Fitting an antibody to 4-carboxymuconolactone decarboxylase

A helical surface that mixes leucines and valines with glutamates, arginine and lysine poses a chemical problem: a binder must cover the greasy patches without stranding charged groups away from water. Here that surface belongs to 4-carboxymuconolactone decarboxylase from Pseudomonadota, and the binder is an antibody Fv. All structures and outcomes are computed rather than measured, so they may be mistaken.

Target sequence: MDSDTFKKGRKIREELLGEDYVRKALDEANDFDRDFQEYITECGWGRIWGRDGLTRKQRSLLNLGMLTCMGRLPELELHVGVALRNGLTKEEIKEVFIHVAGYCGIPAALEGQKVARKVIEQTGL

Starting antibody: VH: QVQLQESGPGLVKPSQTLSLTCSFSGFSGNPPYYAFGWIRQPSGKGLEWLAYIILFGIIYYNPSLKSRLTISKDTSKNQVSLKITSVTAADTAVYFCARRYRAGLDYWGQGTLVTVSS VL: DIQMTQSTSSLSASVGDRVTITCRASQRINNELAWYQQKPGKAVKLLIYYANKLESGVPSRFSGSGSGTDYTLTISSLQQEDFATYFCQQGNPENSTFGQGTKLEIK

The two are predicted to dock like this:
Amino acid sequence: MDSDTFKKGRKIREELLGEDYVRKALDEANDFDRDFQEYITECGWGRIWGRDGLTRKQRSLLNLGMLTCMGRLPELELHVGVALRNGLTKEEIKEVFIHVAGYCGIPAALEGQKVARKVIEQTGL
Amino acid sequence: QVQLQESGPGLVKPSQTLSLTCSFSGFSGNPPYYAFGWIRQPSGKGLEWLAYIILFGIIYYNPSLKSRLTISKDTSKNQVSLKITSVTAADTAVYFCARRYRAGLDYWGQGTLVTVSS
Amino acid sequence: DIQMTQSTSSLSASVGDRVTITCRASQRINNELAWYQQKPGKAVKLLIYYANKLESGVPSRFSGSGSGTDYTLTISSLQQEDFATYFCQQGNPENSTFGQGTKLEIK
Repeated sequence: MDSDTFKKGRKIREELLGEDYVRKALDEANDFDRDFQEYITECGWGRIWGRDGLTRKQRSLLNLGMLTCMGRLPELELHVGVALRNGLTKEEIKEVFIHVAGYCGIPAALEGQKVARKVIEQTGL
Repeated sequence: QVQLQESGPGLVKPSQTLSLTCSFSGFSGNPPYYAFGWIRQPSGKGLEWLAYIILFGIIYYNPSLKSRLTISKDTSKNQVSLKITSVTAADTAVYFCARRYRAGLDYWGQGTLVTVSS
Repeated sequence: DIQMTQSTSSLSASVGDRVTITCRASQRINNELAWYQQKPGKAVKLLIYYANKLESGVPSRFSGSGSGTDYTLTISSLQQEDFATYFCQQGNPENSTFGQGTKLEIK
């Protein structure tokens, strides 16, 4: 089921995560996963990331802070990659963890910083 | 075990487009984060970096060659590709693909010779 | 555009010698400096990353040092298998450049 919002969401997701990643995620979806993958693509990437109220760079900063504070480390790993894709520098990402340390606590920020370091090393930046 | 292998046409005529493919396997970690580079070496000469593709498809080209280069990645086929347009004899070299990791090139293919000749 | 210069194109040494190969950048670079070994018929091998970090599986007789514009690769006790060409590379993803190489030959 390919709504206009789904098509927009898929394009944004591909721009941020790569065509190969998105094609694999959708192709490997089974009956258990397919509805949620379609929801993520349409509602997450289409309806949220498709809004003009914040830049993609600003949305990435927001996500890094929230995911770190919540301790959602697998999703943080993905979104550190998205943030780098959206043009955040290593210095800007460092500032996120300093900020989170002040508002959410040093342990949460330290865990997030370790995840970000791993992503930076894997990407060769 | 990490492996990379280049494949190319061997011989290309001047003014044509050179197309290279690198097949990779044995990588751990998150496939969207796999980073790659293309490097070439003319016979008896040094190494020249051509391009990087990193992180979800961020691309960097050697500025002196940028207008002629196109790099792409297809993780579903485990391949990285490079195209060089309008080739001349100066493009004759061994072409390597390599993994970029920790700002270095930690695994290299064996290289494939491409000769540009009439 | 950052030029990487290896002032010595060829170096002769004997097994057991301490060998130092130098690499100079035309302007200051960060610690993203790598050293590679190239032998005929073999894949290029990474030795050192981040200027002074030893790659896994590389013998401890290899070490890297330096900062700013001046970097060195040291082989503390040369072995028969170490005769090869050595390249430095500054790893800036926007414009990565290699030194021209230093060929290490048996004396």

Antibody residues carry H: for the heavy chain or L: for the light chain and are numbered sequentially along each; target residues have no prefix. Each design makes one substitution in the parent sequence, the best so far, and replaces it only if predicted to bind better.

What does arginine in place of H:Pro32, in CDR-H1, do? Predicted binding stays about the same, so the proline is kept. Proline only grazes Leu17 and Tyr21, whereas arginine rests against Tyr21. Meanwhile H:Tyr33 loses its contact with Gly81, and the gain and loss may cancel.

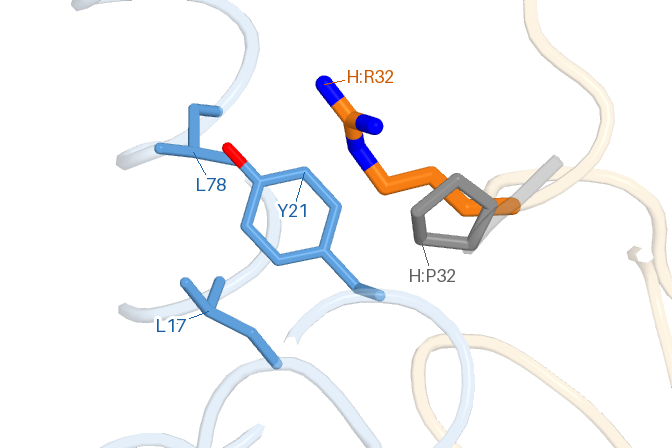
Arginine in place of H:Pro32, with the old side chain gray, the new one orange, and target residues Leu17, Tyr21 and Leu78 blue. Each close-up shows one of several predicted models, with close polar atoms joined by dashes; the text goes by what most predictions agree on, which may be fewer bonds.

How does lysine fare in place of H:Ala35, in the same loop? The modelled interface deteriorates. Alanine's methyl group sits against Thr123, while the lysine design has no reliable placement on the target. A long, charged side chain probably does not fit this space.

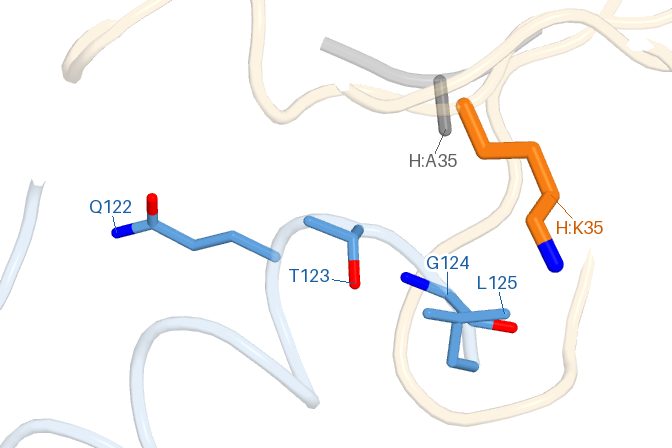
Lysine in place of H:Ala35, laid onto the parent's pose, with Gln122, Thr123, Gly124 and Leu125.

What follows from methionine in place of H:Arg102, in CDR-H3? This design is predicted to bind more weakly. The arginine lies against Glu121, forming a salt bridge and a backbone-to-backbone hydrogen bond with it. With methionine the binding geometry is uncertain, plausibly because a neutral side chain cannot pair with the carboxylate.

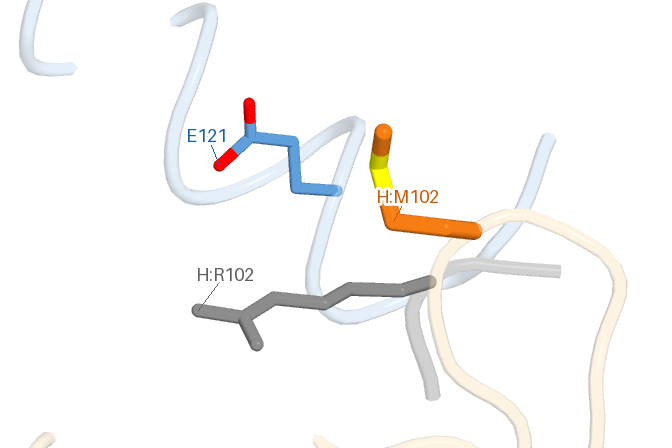
Methionine in place of H:Arg102, shown with Glu121.

And asparagine in place of H:Ile54, in CDR-H2? The antibody is predicted to bind worse. Isoleucine makes a hydrophobic contact with Leu125, and no dependable pose emerges with asparagine. Although similar in size, a polar amide is likely a poor partner for leucine.

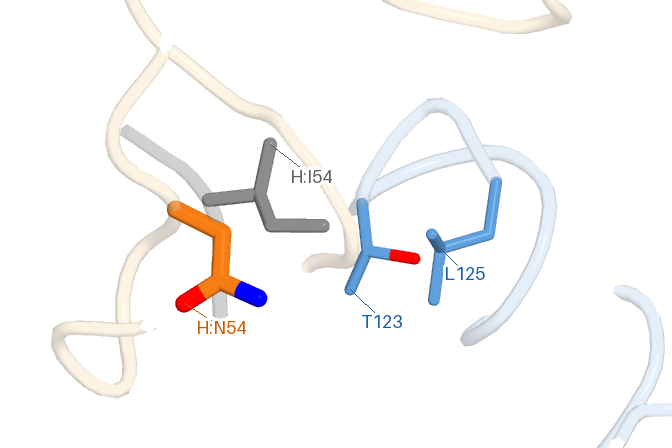
Asparagine in place of H:Ile54, laid onto the parent's pose, with Thr123 and Leu125.

What happens with threonine in place of H:Tyr101, in CDR-H3? Predicted binding weakens. Tyrosine lies against Glu121 and Gln122, whose side chains offer methylene groups as well as polar tips. The threonine design cannot be placed with confidence, perhaps because its short branch covers much less than a ring.

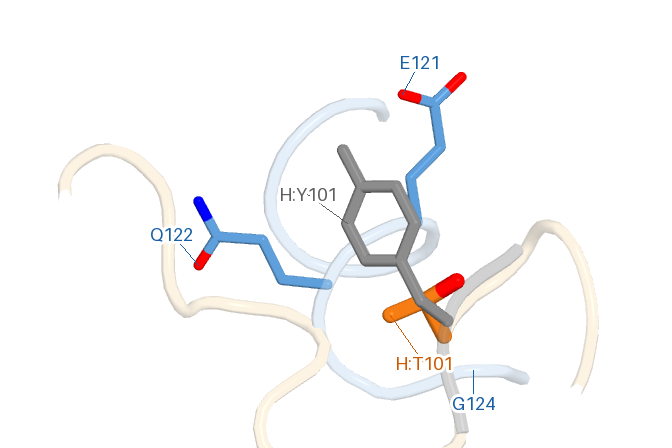
Threonine in place of H:Tyr101, laid onto the parent's pose, with Glu121, Gln122 and Gly124.

Does glutamate in place of H:Asn30, in CDR-H1, make a difference? It does: the modelled interface deteriorates. Asparagine only brushes Glu77 and Gln122, yet the substitution leaves the pose in doubt. Repulsion from Glu77 is a reasonable guess, since charges act beyond touching distance.

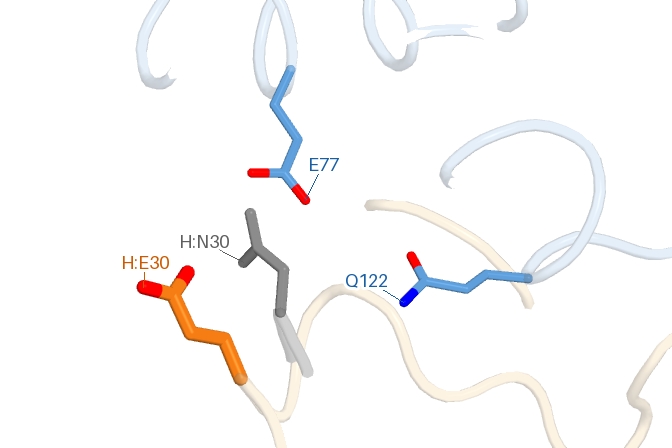
Glutamate in place of H:Asn30, shown with Glu77 and Gln122.

What about glutamate in place of H:Tyr101? This design is predicted to bind worse. It gives up the ring that covers Glu121 and Gln122 and finds no convincing pose. Charge repulsion from Glu121 may contribute, but neutral threonine also does poorly, so the missing ring is the simpler shared explanation.

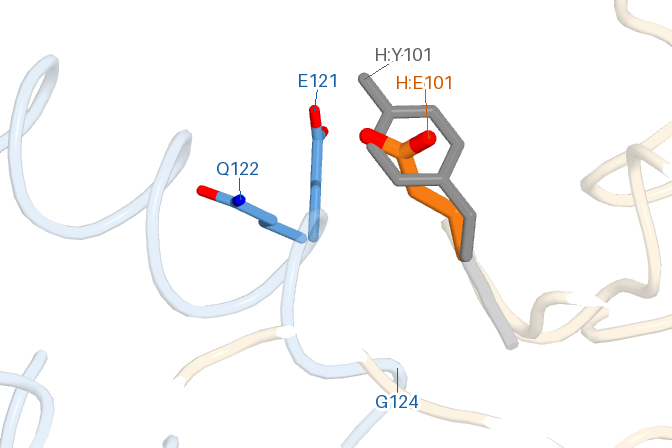
Glutamate in place of H:Tyr101, shown with Glu121, Gln122 and Gly124.

How does alanine do in place of H:Ile54? Weaker binding is predicted. Alanine is nonpolar but probably too short to reach Leu125 as isoleucine does, though the new contacts are too uncertain to read. Together with asparagine, it suggests that this position needs both bulk and hydrophobicity.

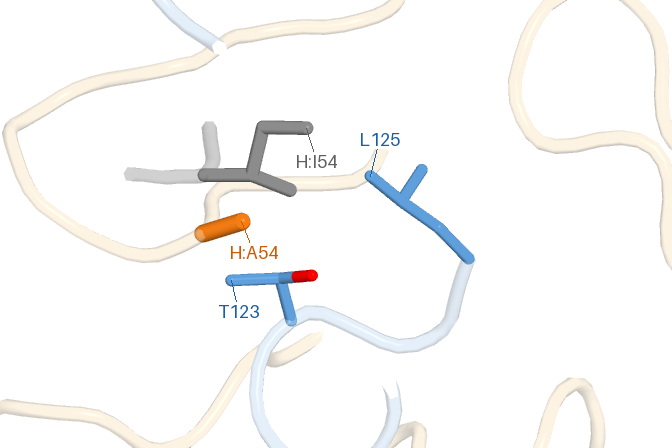
Alanine in place of H:Ile54, shown with Thr123 and Leu125.

What comes of phenylalanine in place of H:Arg102? The modelled interface deteriorates, and no trustworthy pose remains. Like methionine, phenylalanine offers surface for packing but cannot form the salt bridge to Glu121. Both results point toward a need for the positive charge.

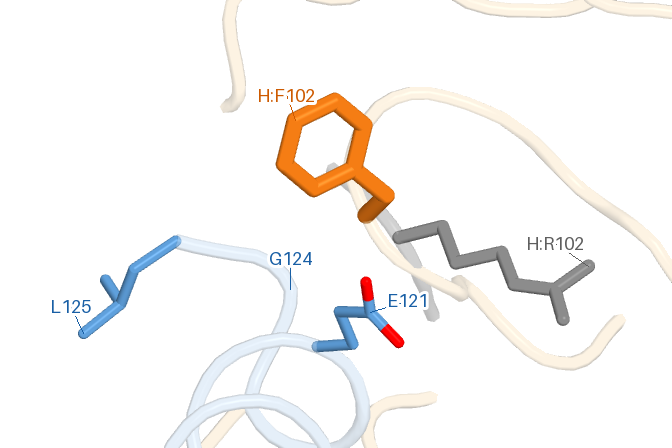
Phenylalanine in place of H:Arg102, shown with Glu121, Gly124 and Leu125.

What is the effect of aspartate in place of L:Glu32, in CDR-L1? Predicted binding is essentially unchanged, and the starting antibody remains the parent sequence. Glutamate forms a salt bridge with Lys90, which the shorter aspartate scarcely reaches. This bridge therefore seems to contribute little, at least while the negative charge stays nearby.

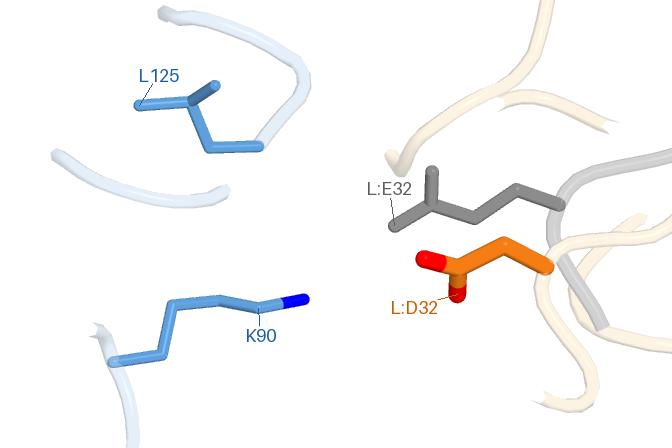
Aspartate in place of L:Glu32, shown with Lys90 and Leu125.

How does phenylalanine fare in place of H:Tyr33, in CDR-H1? The modelled interface improves, and this design becomes the parent sequence. Tyrosine hydrogen-bonds to the backbone of Glu77 and Leu78 and lies against Glu77, Gly81, Val119 and Thr123. Phenylalanine gives up the hydrogen bonds, keeps the packing and adds Gln122. Burying a hydroxyl means stripping away its water, and those bonds may not repay the cost.

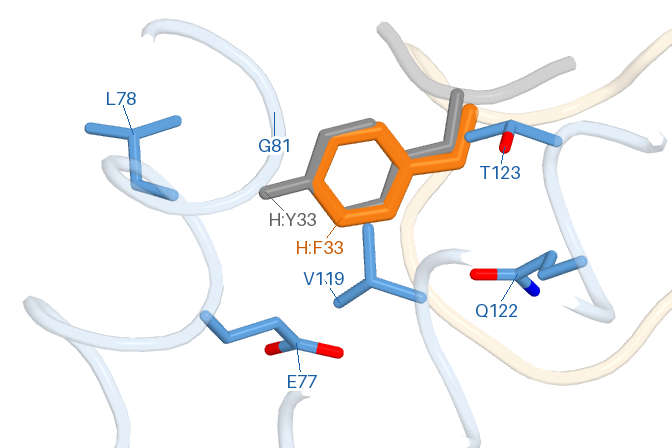
Phenylalanine in place of H:Tyr33, shown with Glu77, Leu78, Gly81, Val119, Gln122 and Thr123.

What does aspartate do in place of H:Leu55, in CDR-H2? The design is predicted to bind more weakly than the new parent sequence, so leucine stays. Leucine touches Gly81, Leu84, Arg85 and Thr123, whereas aspartate leaves the complex without a well-defined arrangement. Even with Arg85 close by, a carboxylate is probably costly to bury here.

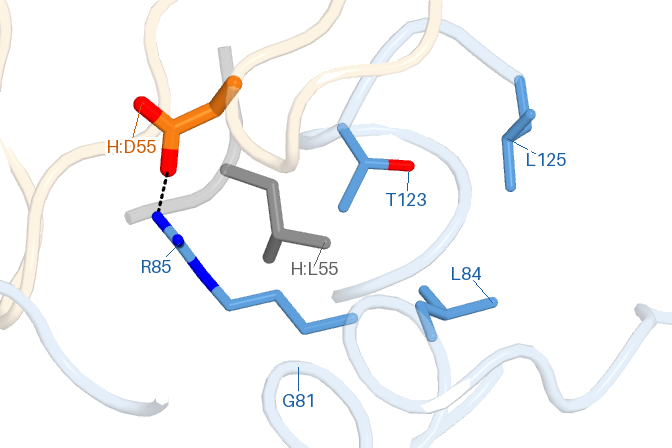
Aspartate in place of H:Leu55, shown with Gly81, Leu84, Arg85, Thr123 and Leu125.

And isoleucine in place of H:Phe56, next along the loop? This design is predicted to bind far better and becomes the parent sequence. Phenylalanine contacts Leu16, Leu17, Leu78, Gly81, Val82 and Arg85; isoleucine keeps only the Gly81 contact and the backbone hydrogen bond to Arg85. Its neighbours change partners too: H:Ile54 gains Thr123, H:Ile58 gains Leu84 and H:Tyr60 gains Leu125, while H:Leu55 loses Gly81, Leu84 and Arg85. The smaller side chain may let the loop settle more comfortably, but the contacts alone do not explain so large a gain.

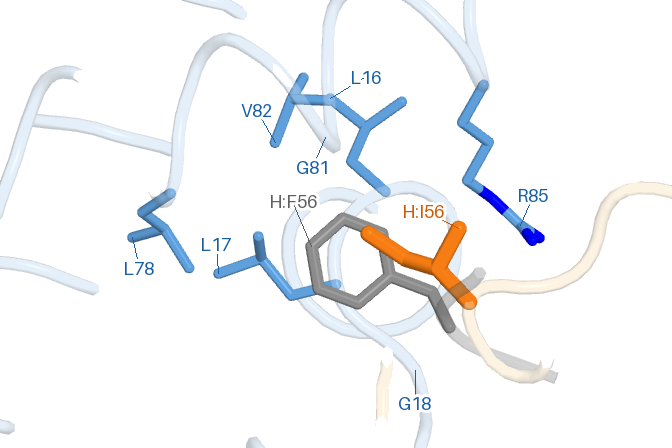
Isoleucine in place of H:Phe56, shown with Leu16, Leu17, Leu78, Gly81, Val82 and Arg85.

What does arginine in place of H:Pro32 do in this parent sequence? The antibody is predicted to bind more tightly, and the substitution is kept. Proline now has no steady contact, whereas arginine hydrogen-bonds to the backbone of Leu17 and lies against Leu78. Elsewhere, H:Asn30 gains a hydrogen bond to Glu77 and H:Ile56 gains packing against Arg85, while H:Phe33 loses Gly81. The same substitution makes little difference in the starting antibody, where H:Phe56 touches Leu17. Removing that ring may free room for arginine, although the change at H:33 could also matter.

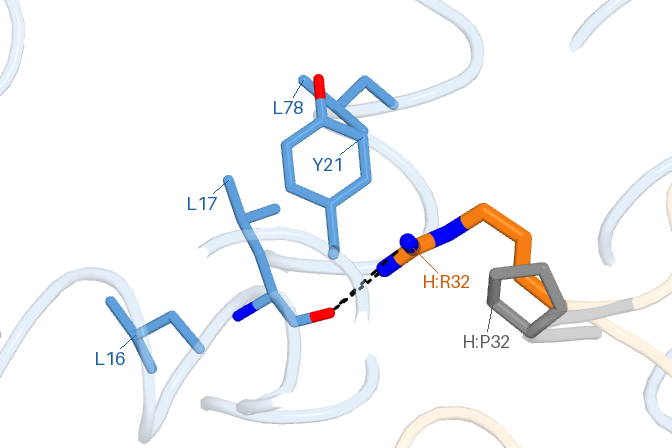
Arginine in place of H:Pro32, shown with Leu16, Leu17, Tyr21 and Leu78.

The best design overall combines H:Arg32, H:Phe33 and H:Ile56, and is predicted to bind far better than the starting antibody.

Final sequence: VH: QVQLQESGPGLVKPSQTLSLTCSFSGFSGNPRFYAFGWIRQPSGKGLEWLAYIILIGIIYYNPSLKSRLTISKDTSKNQVSLKITSVTAADTAVYFCARRYRAGLDYWGQGTLVTVSS VL: DIQMTQSTSSLSASVGDRVTITCRASQRINNELAWYQQKPGKAVKLLIYYANKLESGVPSRFSGSGSGTDYTLTISSLQQEDFATYFCQQGNPENSTFGQGTKLEIK

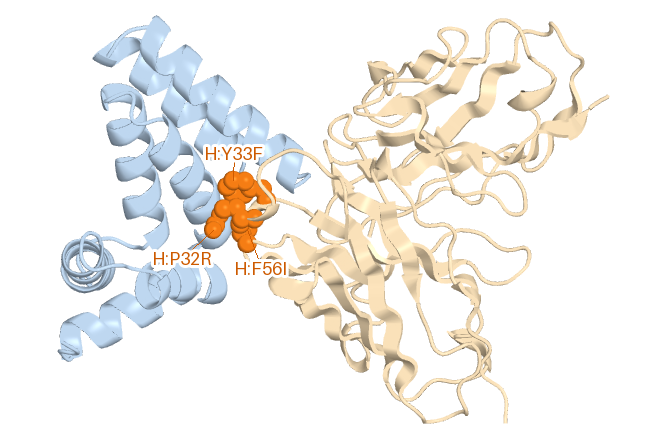
The whole final complex, with the target pale blue, the antibody pale orange and the side chains that differ from the start as orange spheres.

For this target, the predictions favor nonpolar packing around Val119, Thr123 and Leu125: a ring without a hydroxyl at H:33, a small residue at H:35 and a bulky aliphatic one at H:54. Near Gly81 and Arg85 they strongly prefer isoleucine to phenylalanine at H:56, with H:Ile58 and H:Tyr60 extending the contact to Leu84 and Leu125. Around Glu121 they favor tyrosine at H:101 and arginine at H:102. Arginine at H:32 helps once H:Phe33 and H:Ile56 are present, and either acidic residue serves at L:32.

The predictions argue against acidic side chains at H:30, H:55 and H:101, lysine at H:35, a small or polar residue at H:54, losing the ring at H:101, and trading the charge at H:102 for hydrophobic bulk.